The target is a bacterial 8-oxo-dGTP diphosphatase.

Target sequence: MITCTTLCYLEKNDSYLMLHRIKKNADVNRDKWIGVGGHCEEGESPEDCVRRETFEETGIRLKSERFRGIVTFVCGSDITDYMMLFTSDDFVPYDEGNPDALMECNEGVLEWVPKNRLSDLNLWPGDKIFFKLLDEDKGFFSLKLVYDKDNNFFGAVLNGCELDLKKVFDAEGNVIDGPLEGAYK

Starting binder sequence: MTSKQRRKLRRFRQILKRNPRLKERYLAYRRKHAGPGVSSGSDDPDEMLTTEADFKLARAFFLLILRE

Predicted structure:
């Protein structure tokens, strides 16, 4: 099954808005922390979709967004998702009178997470690669992330060039400080 | 009405409850554009936004708001 989605990381106070997926048992993202997003609908541009999905999931209205890259998520033999990745630091909050208030979400719990606390979260391991790319902010990227049917991470391709995962991650499972070009196979 | 539409209606109610100005704009939009099946007897978000016609109207409204 091939799908197209948007994924948005809202930014405030050196934090990302994250969704902890804990409310549905039949969820490929169960117990993971991810950004907000969802499936594109007929006739939508990536910008149309990210604005609609962000609003429908959080009540937050994007005023502007940055299209940062495409993340191709492959899981097992039957899931391929082209995720159009956005960030935004320019938005109207859910409750303008209480900007820290967050909407209840059926898929899990929304939380503002400081960027320096991402290593504490149960992330998809490949997402650590694009968080590094987002922080470096060196232009639009294409990142393929490959997982097996048991969610083991075993492949990454950055802008058409295969990464050596043994070079990408340190012994603690964190992405290296140096440029990822040094981690090509 | 699908379970996905019902979930989105609950979210729309939450949004209007937290945004009185946006709620007033929705009510004005409803007065101008409502057709058959749209709830019109109450301005309380918990009593409105209950039908498929409500979902379609509210969604059309929010899509316009998002273009601003």
């Amino acid at each position: 099954m091939i799908t197209c989605t948007t994924l948005c990381y809202l930014e405030k106070n050196d934090s990302y808005l994250m969704l902890h997926r804990i409310k549905k048992n039949a969820d490929v993202n169960r117990d993971k922390w991810i950004g907000v997003g969802g499936h594109c609908e007929e006739g939508e541009s990536p910008e149309d979709c990210v604005r609609r999905e962000t609003f429908e999931e959080t009540g937050i209205r994007l005023k502007s967004e940055r299209f940062r890259g495409i993340v191709t998520f492959v899981c097992g033999s039957d899931i391929t998702d082209y995720m159009m990745l956005f960030t935004s630091d320019d938005f109207v909050p859910y409750d303008e009178g209480n900007p820290d208030a967050l909407m209840e979400c059926n898929e899990g719990v929304l939380e503002w997470v400081p960027k320096n606390r991402l290593s504490d979260l149960n992330l998809w391991p490949g997402d650590k690669i694009f968080f590094k790319l987002l922080d470096e902010d060196k232009g639009f990227f294409s990142l393929k992330l490959v997982y097996d049917k048991d969610n083991n991470f075993f492949g990454a391709v950055l802008n058409g060039c295969e990464l050596d995962l043994k070079k990408v991650f340190d012994a603690e499972g964190n992405v290296i400080d140096g440029p990822l070009e040094g981690a090509y196979k | 009405m699908t379970s996905k539409q019902r979930r989105k209606l609950r979210r729309f109610r939450q949004i209007l409850k937290r945004n009185p100005r946006l709620k007033e704009r929705y009510l004005a939009y409803r007065r101008k554009h409502a057709g058959p099946g749209v709830s019109s007897g109450s301005d309380d978000p918990d009593e409105m936004l209950t039908t498929e016609a409500d979902f379609k109207l509210a969604r059309a409204f929010f899509l316009l708001i998002l273009r601003e």

All structures and binding effects described here are computed predictions, not experimental measurements.

## Trial 1: L63M

L63, in the binder's third helix, rests against target R52. With L63M included, the binder is predicted to track the starting design closely. Methionine keeps the contact, suggesting that either hydrophobic side chain serves equally well. The starting design remains the current lead.

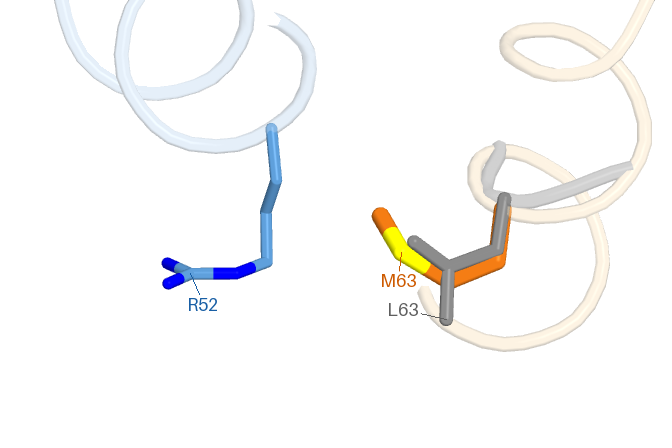
L63M beside target R52, with the old side chain in gray, the new one in orange and target residues in blue. Only one of the repeated predictions is pictured each time, with dashes for its possible hydrogen bonds; only those that persist from model to model count as bonds in the text.

## Trial 2: L63R

The same leucine against target R52 now becomes arginine. This mutation increases the binder's predicted affinity. R63 makes no stable target contact, but binder F12 now meets target E56, and binder L22 meets target F55. The gain may therefore reflect a small shift in how the binder sits. L63R enters the current lead.

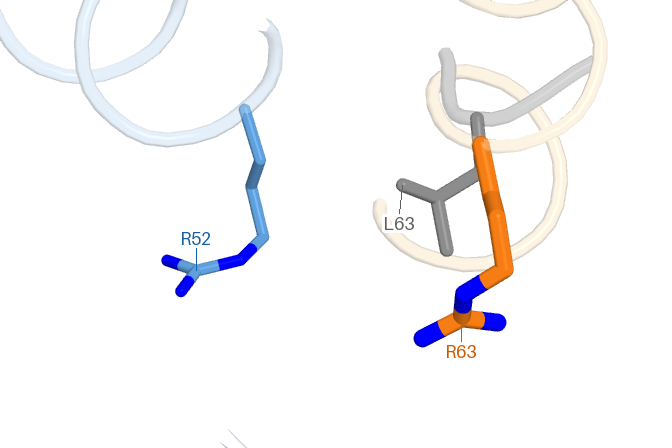
L63R beside target R52.

## Trial 3: Q14E and R59A

Binder Q14, in the first helix, grazes target Y94, M103 and E104. Binder R59, in the third, forms salt bridges with target E41 and E56, close to R52. In the Q14E/R59A variant, modelled binding is far weaker than in the current lead. E14 only brushes Y94, A59 loses contact, and binder F12 and L22 disengage, although binder K8 picks up E41. Losing a positive charge and adding a negative one probably both suit this acidic surface poorly. Neither mutation is kept.

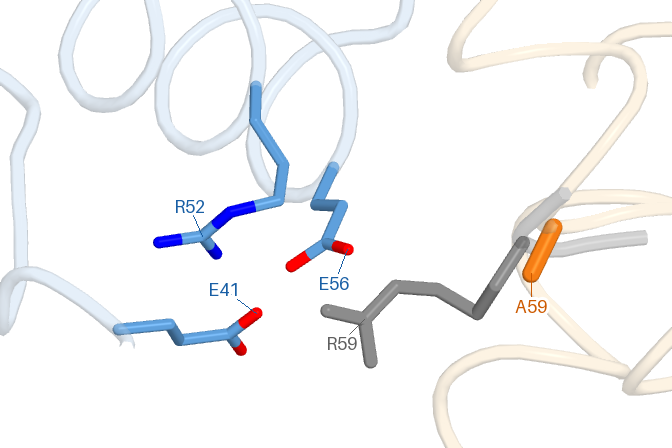
R59A with target E41, R52 and E56.

## Trial 4: R10P and R13A

In the binder's first helix, R10 lightly touches target N106, while R13 has no stable partner. When R10P and R13A are introduced, predicted affinity falls sharply. The variant cannot be placed reliably on the target, and the sparse original contacts do not explain why. Proline can disturb a helix, and two positive charges are removed, but these effects are not separated. The current lead stands.

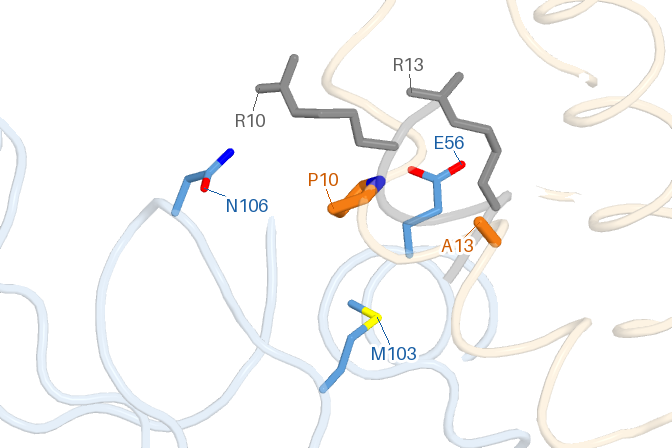
R10P and R13A, laid onto the earlier design's pose, with target E56, M103 and N106.

## Trial 5: K8R and L66E

Binder K8 forms a salt bridge with target E56, near R52. Binder L66, late in the third helix, lies against target F55 and R61 and hydrogen-bonds through backbone to R51. The predicted result of K8R with L66E is severe impairment. No dependable binding mode emerges. Since K8R preserves charge, placing glutamate against the F55 ring is the likelier cause, although the bulkier arginine may contribute. Both are discarded.

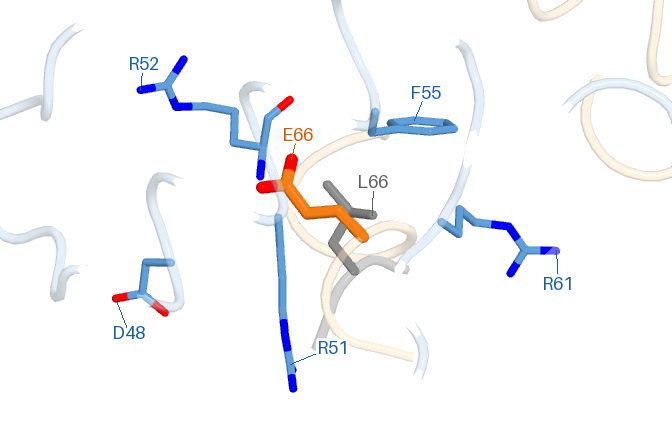
L66E with target D48, R51, R52, F55 and R61.

## Trial 6: K4E and R18A

In the binder's first helix, K4 has no lasting target contact, while R18 touches target Y94 and forms a salt bridge with D95. Carrying K4E and R18A, the binder is expected to outbind the current lead. E4 remains unengaged, A18 still touches Y94, and binder Q14 gains a backbone hydrogen bond with Y94. The smaller alanine may let the helix settle against this target loop, though neither mutation can be credited alone. Both are carried forward.

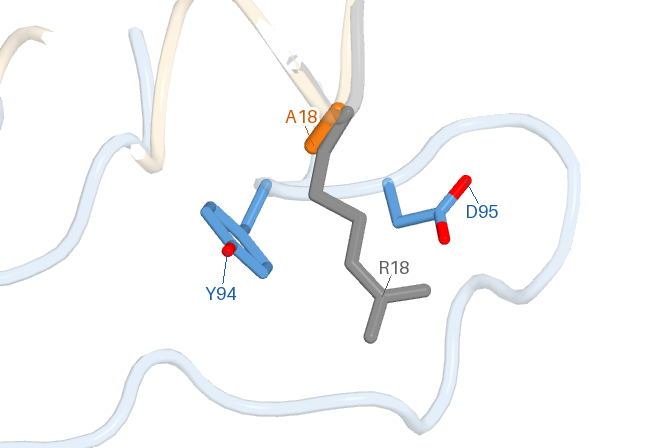
R18A with target Y94 and D95.

## Trial 7: R7K and L66F

Binder R7 forms a salt bridge with target E107, and binder L66 sits against target F55 and R61. Together, R7K and L66F greatly decrease predicted affinity. K7 loses E107 and lies near the like-charged target K24. F66 keeps F55 but trades R61 for R51 and R52, while binder F12 leaves target E56. The shorter lysine and the larger ring could each upset the fit. Neither is retained.

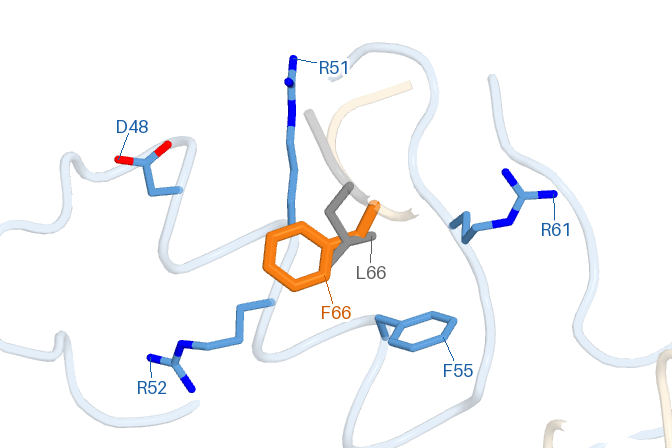
L66F with target D48, R51, R52, F55 and R61.

## Trial 8: I65V

I65, near the end of the binder's third helix, makes marginal contact with target R61. In the I65V variant, computed binding is about as strong as in the current lead. Valine rests against R61, and binder R25 comes near that same positive charge. This peripheral position appears to tolerate the loss of one carbon. The current lead keeps I65.

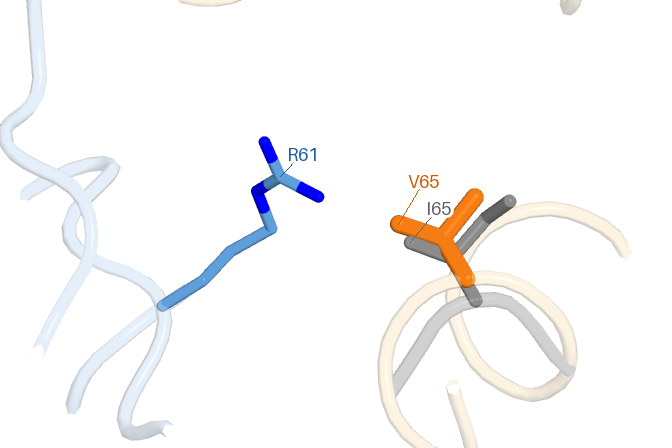
I65V beside target R61.

## Trial 9: L22H and F62L

Binder L22, in the second helix, brushes target F55, and binder F62, in the third, lies against the same ring. When L22H and F62L are introduced, predicted affinity drops steeply. Both new residues touch F55, binder F12 moves from target E56 to F55, and binder N19 hydrogen-bonds to target E96. Contact alone seems insufficient: a polar histidine and a smaller leucine may enclose the ring less well. The pair is dropped.

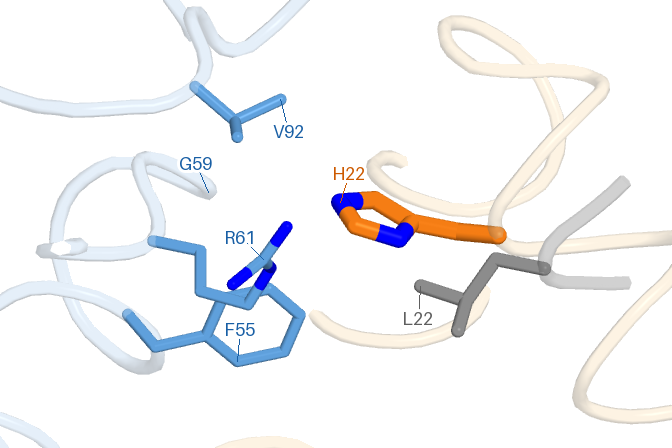
L22H with target F55, G59, R61 and V92.

## Trial 10: R10P and F61V

Binder R10 grazes target N106, and binder F61, in the third helix, has no stable target contact. With R10P and F61V, the predicted effect on binding is enhancement. Neither new residue engages the target, but binder K8 gains salt bridges with target E53 and E57, while binder E4 approaches the like-charged E57. A repositioned first helix may be responsible. Proline is evidently tolerated here, so the loss in trial 4 may reflect R13A or that particular combination. Both mutations join the current lead.

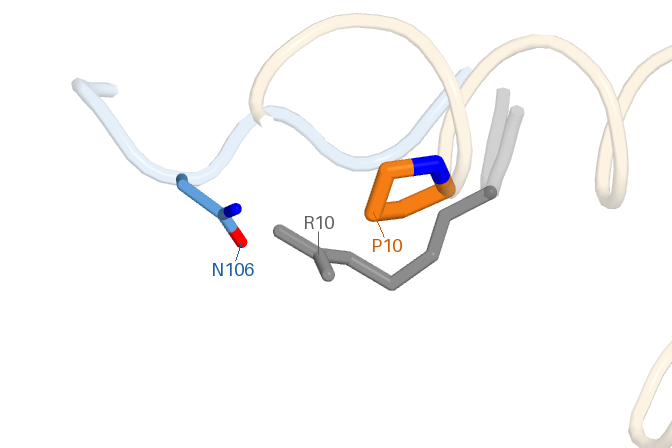
R10P beside target N106.

## Trial 11: Q14E and R21M

Binder Q14 now lies against target Y94, M103 and E104 and hydrogen-bonds to the E104 backbone. Binder R21, in the second helix, has no consistent partner. With Q14E and R21M, the binder is predicted to underperform the current lead. E14 retains only M103, M21 stays unengaged, and binder A18 loses a contact with target D95. Glutamate lacks glutamine's side-chain hydrogen-bond donor and may be repelled by E104, although R21M could also matter. Neither is adopted.

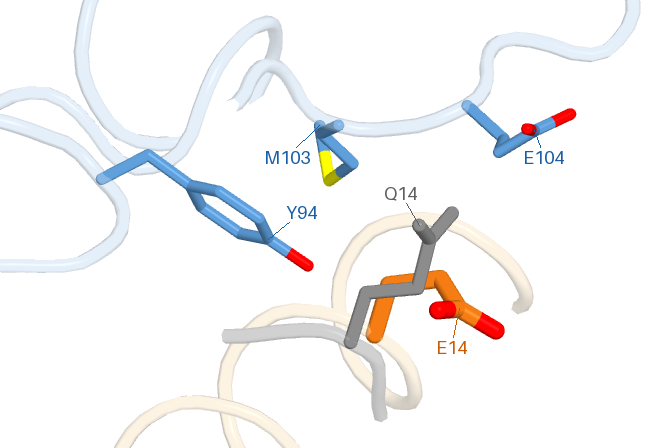
Q14E with target Y94, M103 and E104.

## Trial 12: R11E and Q14D

Binder R11 forms salt bridges with target E57 and E107, hydrogen-bonds to the E57 backbone and touches M103 and C105. One turn away, binder Q14 contacts target Y94, M103 and E104. Combining R11E with Q14D strongly decreases modelled affinity. The variant has no reliable placement, probably because two new carboxylates face an already acidic site. The current lead is unchanged.

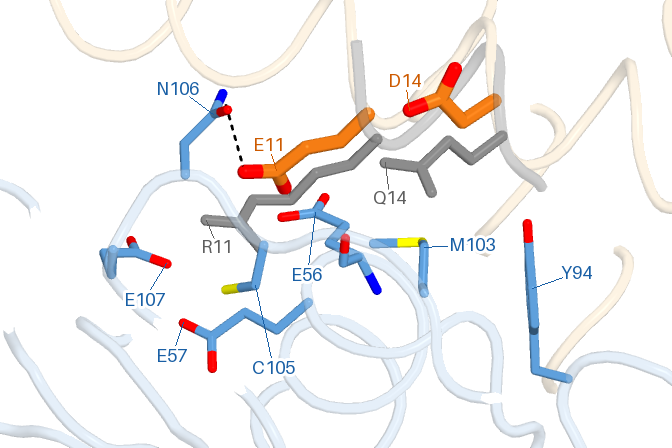
R11E and Q14D with target E56, E57, Y94, M103, C105, N106 and E107.

## Trial 13: E4Y and F62Y

Binder E4 sits near the like-charged target E57, and binder F62 rests on target F55. In the E4Y/F62Y variant, predicted binding is much weaker than in the current lead. Y4 hydrogen-bonds to target E41, Y62 keeps F55 and hydrogen-bonds to E56, and binder R63 pairs with target E44. However, binder R7 loses its salt bridge to E57, and binder R11 no longer lies against that residue. The new polar contacts may draw the first helix out of position. Both mutations are set aside.

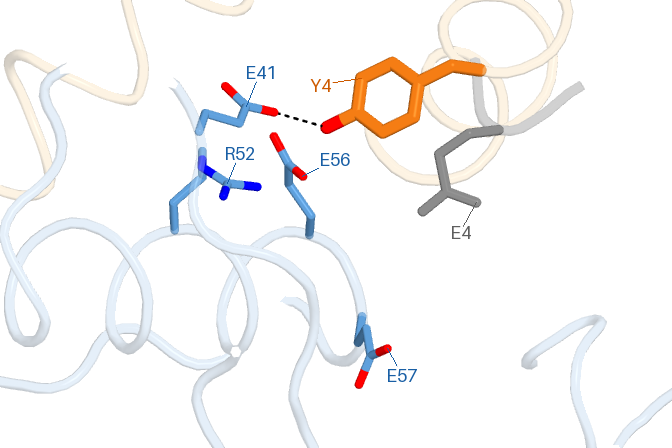
E4Y with target E41, R52, E56 and E57.

## Trial 14: R7Y

Binder R7 forms salt bridges with both target E57 and E107. When it becomes tyrosine, computed affinity falls markedly. Y7 hydrogen-bonds to E57 and touches E107, but cannot pair with either by charge. Binder K8 also loses its bridge to E57, and binder Q14 leaves target Y94. This single mutation suggests that arginine here helps anchor the whole helix. R7 stays.

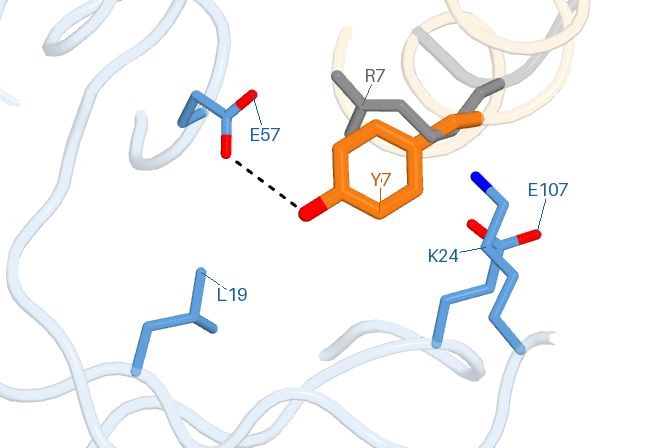
R7Y with target L19, K24, E57 and E107.

## Trial 15: F12H and Q14W

Binder F12 lies against target E56, while binder Q14 contacts target Y94, M103 and E104, including the E104 backbone. The predicted consequence of F12H with Q14W is a large impairment. H12 only skims E56. W14 touches M103, E104 and C105 and makes a backbone hydrogen bond with Y94, but the bond to E104 disappears. Binder R7 and K8 both lose their salt bridges to target E57. Tryptophan's bulk or histidine's looser fit may displace the helix. Neither is kept.

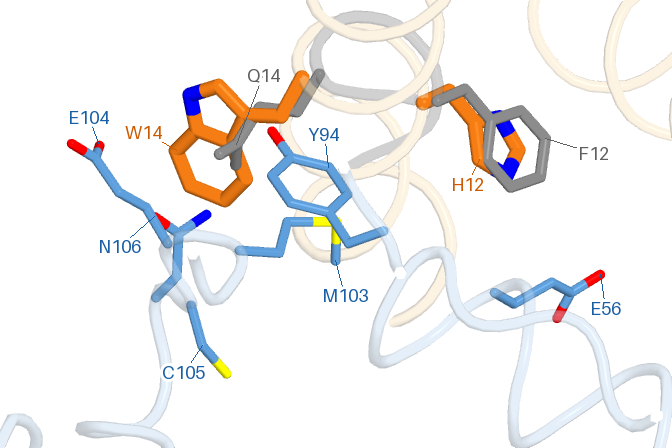
Q14W and F12H with target E56, Y94, M103, E104, C105 and N106.

## Final design

The best design comes from trial 10 and carries K4E, R10P, R18A, F61V and L63R. It has a confidently modelled interface and is predicted to bind far better than the starting design.

Final binder sequence: MTSEQRRKLPRFRQILKANPRLKERYLAYRRKHAGPGVSSGSDDPDEMLTTEADFKLARAVFRLILRE

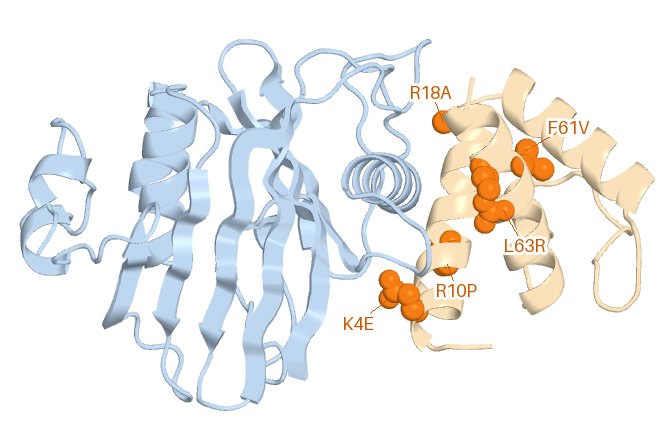
The final complex, with the target in pale blue, the binder in pale orange and side chains that differ from the start as orange spheres.

The predictions favor positive side chains facing the target's glutamates: binder R7 and R11 at E57 and E107, K8 at E53, E56 and E57, and R59 at E41 and E56. They also favor a hydrophobic cluster of binder I15, L22, F62 and L66 around target F55, with binder F12 against E56. At the target loops bearing Y94 and E104, neutral glutamine suits binder position 14, and alanine suffices at 18. Binder positions 63 and 65 tolerate some variation.

The predictions argue against replacing binder R7, introducing acids at 11, 14 or 66, adding bulk at 14 or 66, and making the residues around target F55 more polar. Apart from R7Y, these warnings rest on paired mutations. Overall, the favored designs preserve the first helix's salt bridges to target E57 rather than trading them for new contacts elsewhere.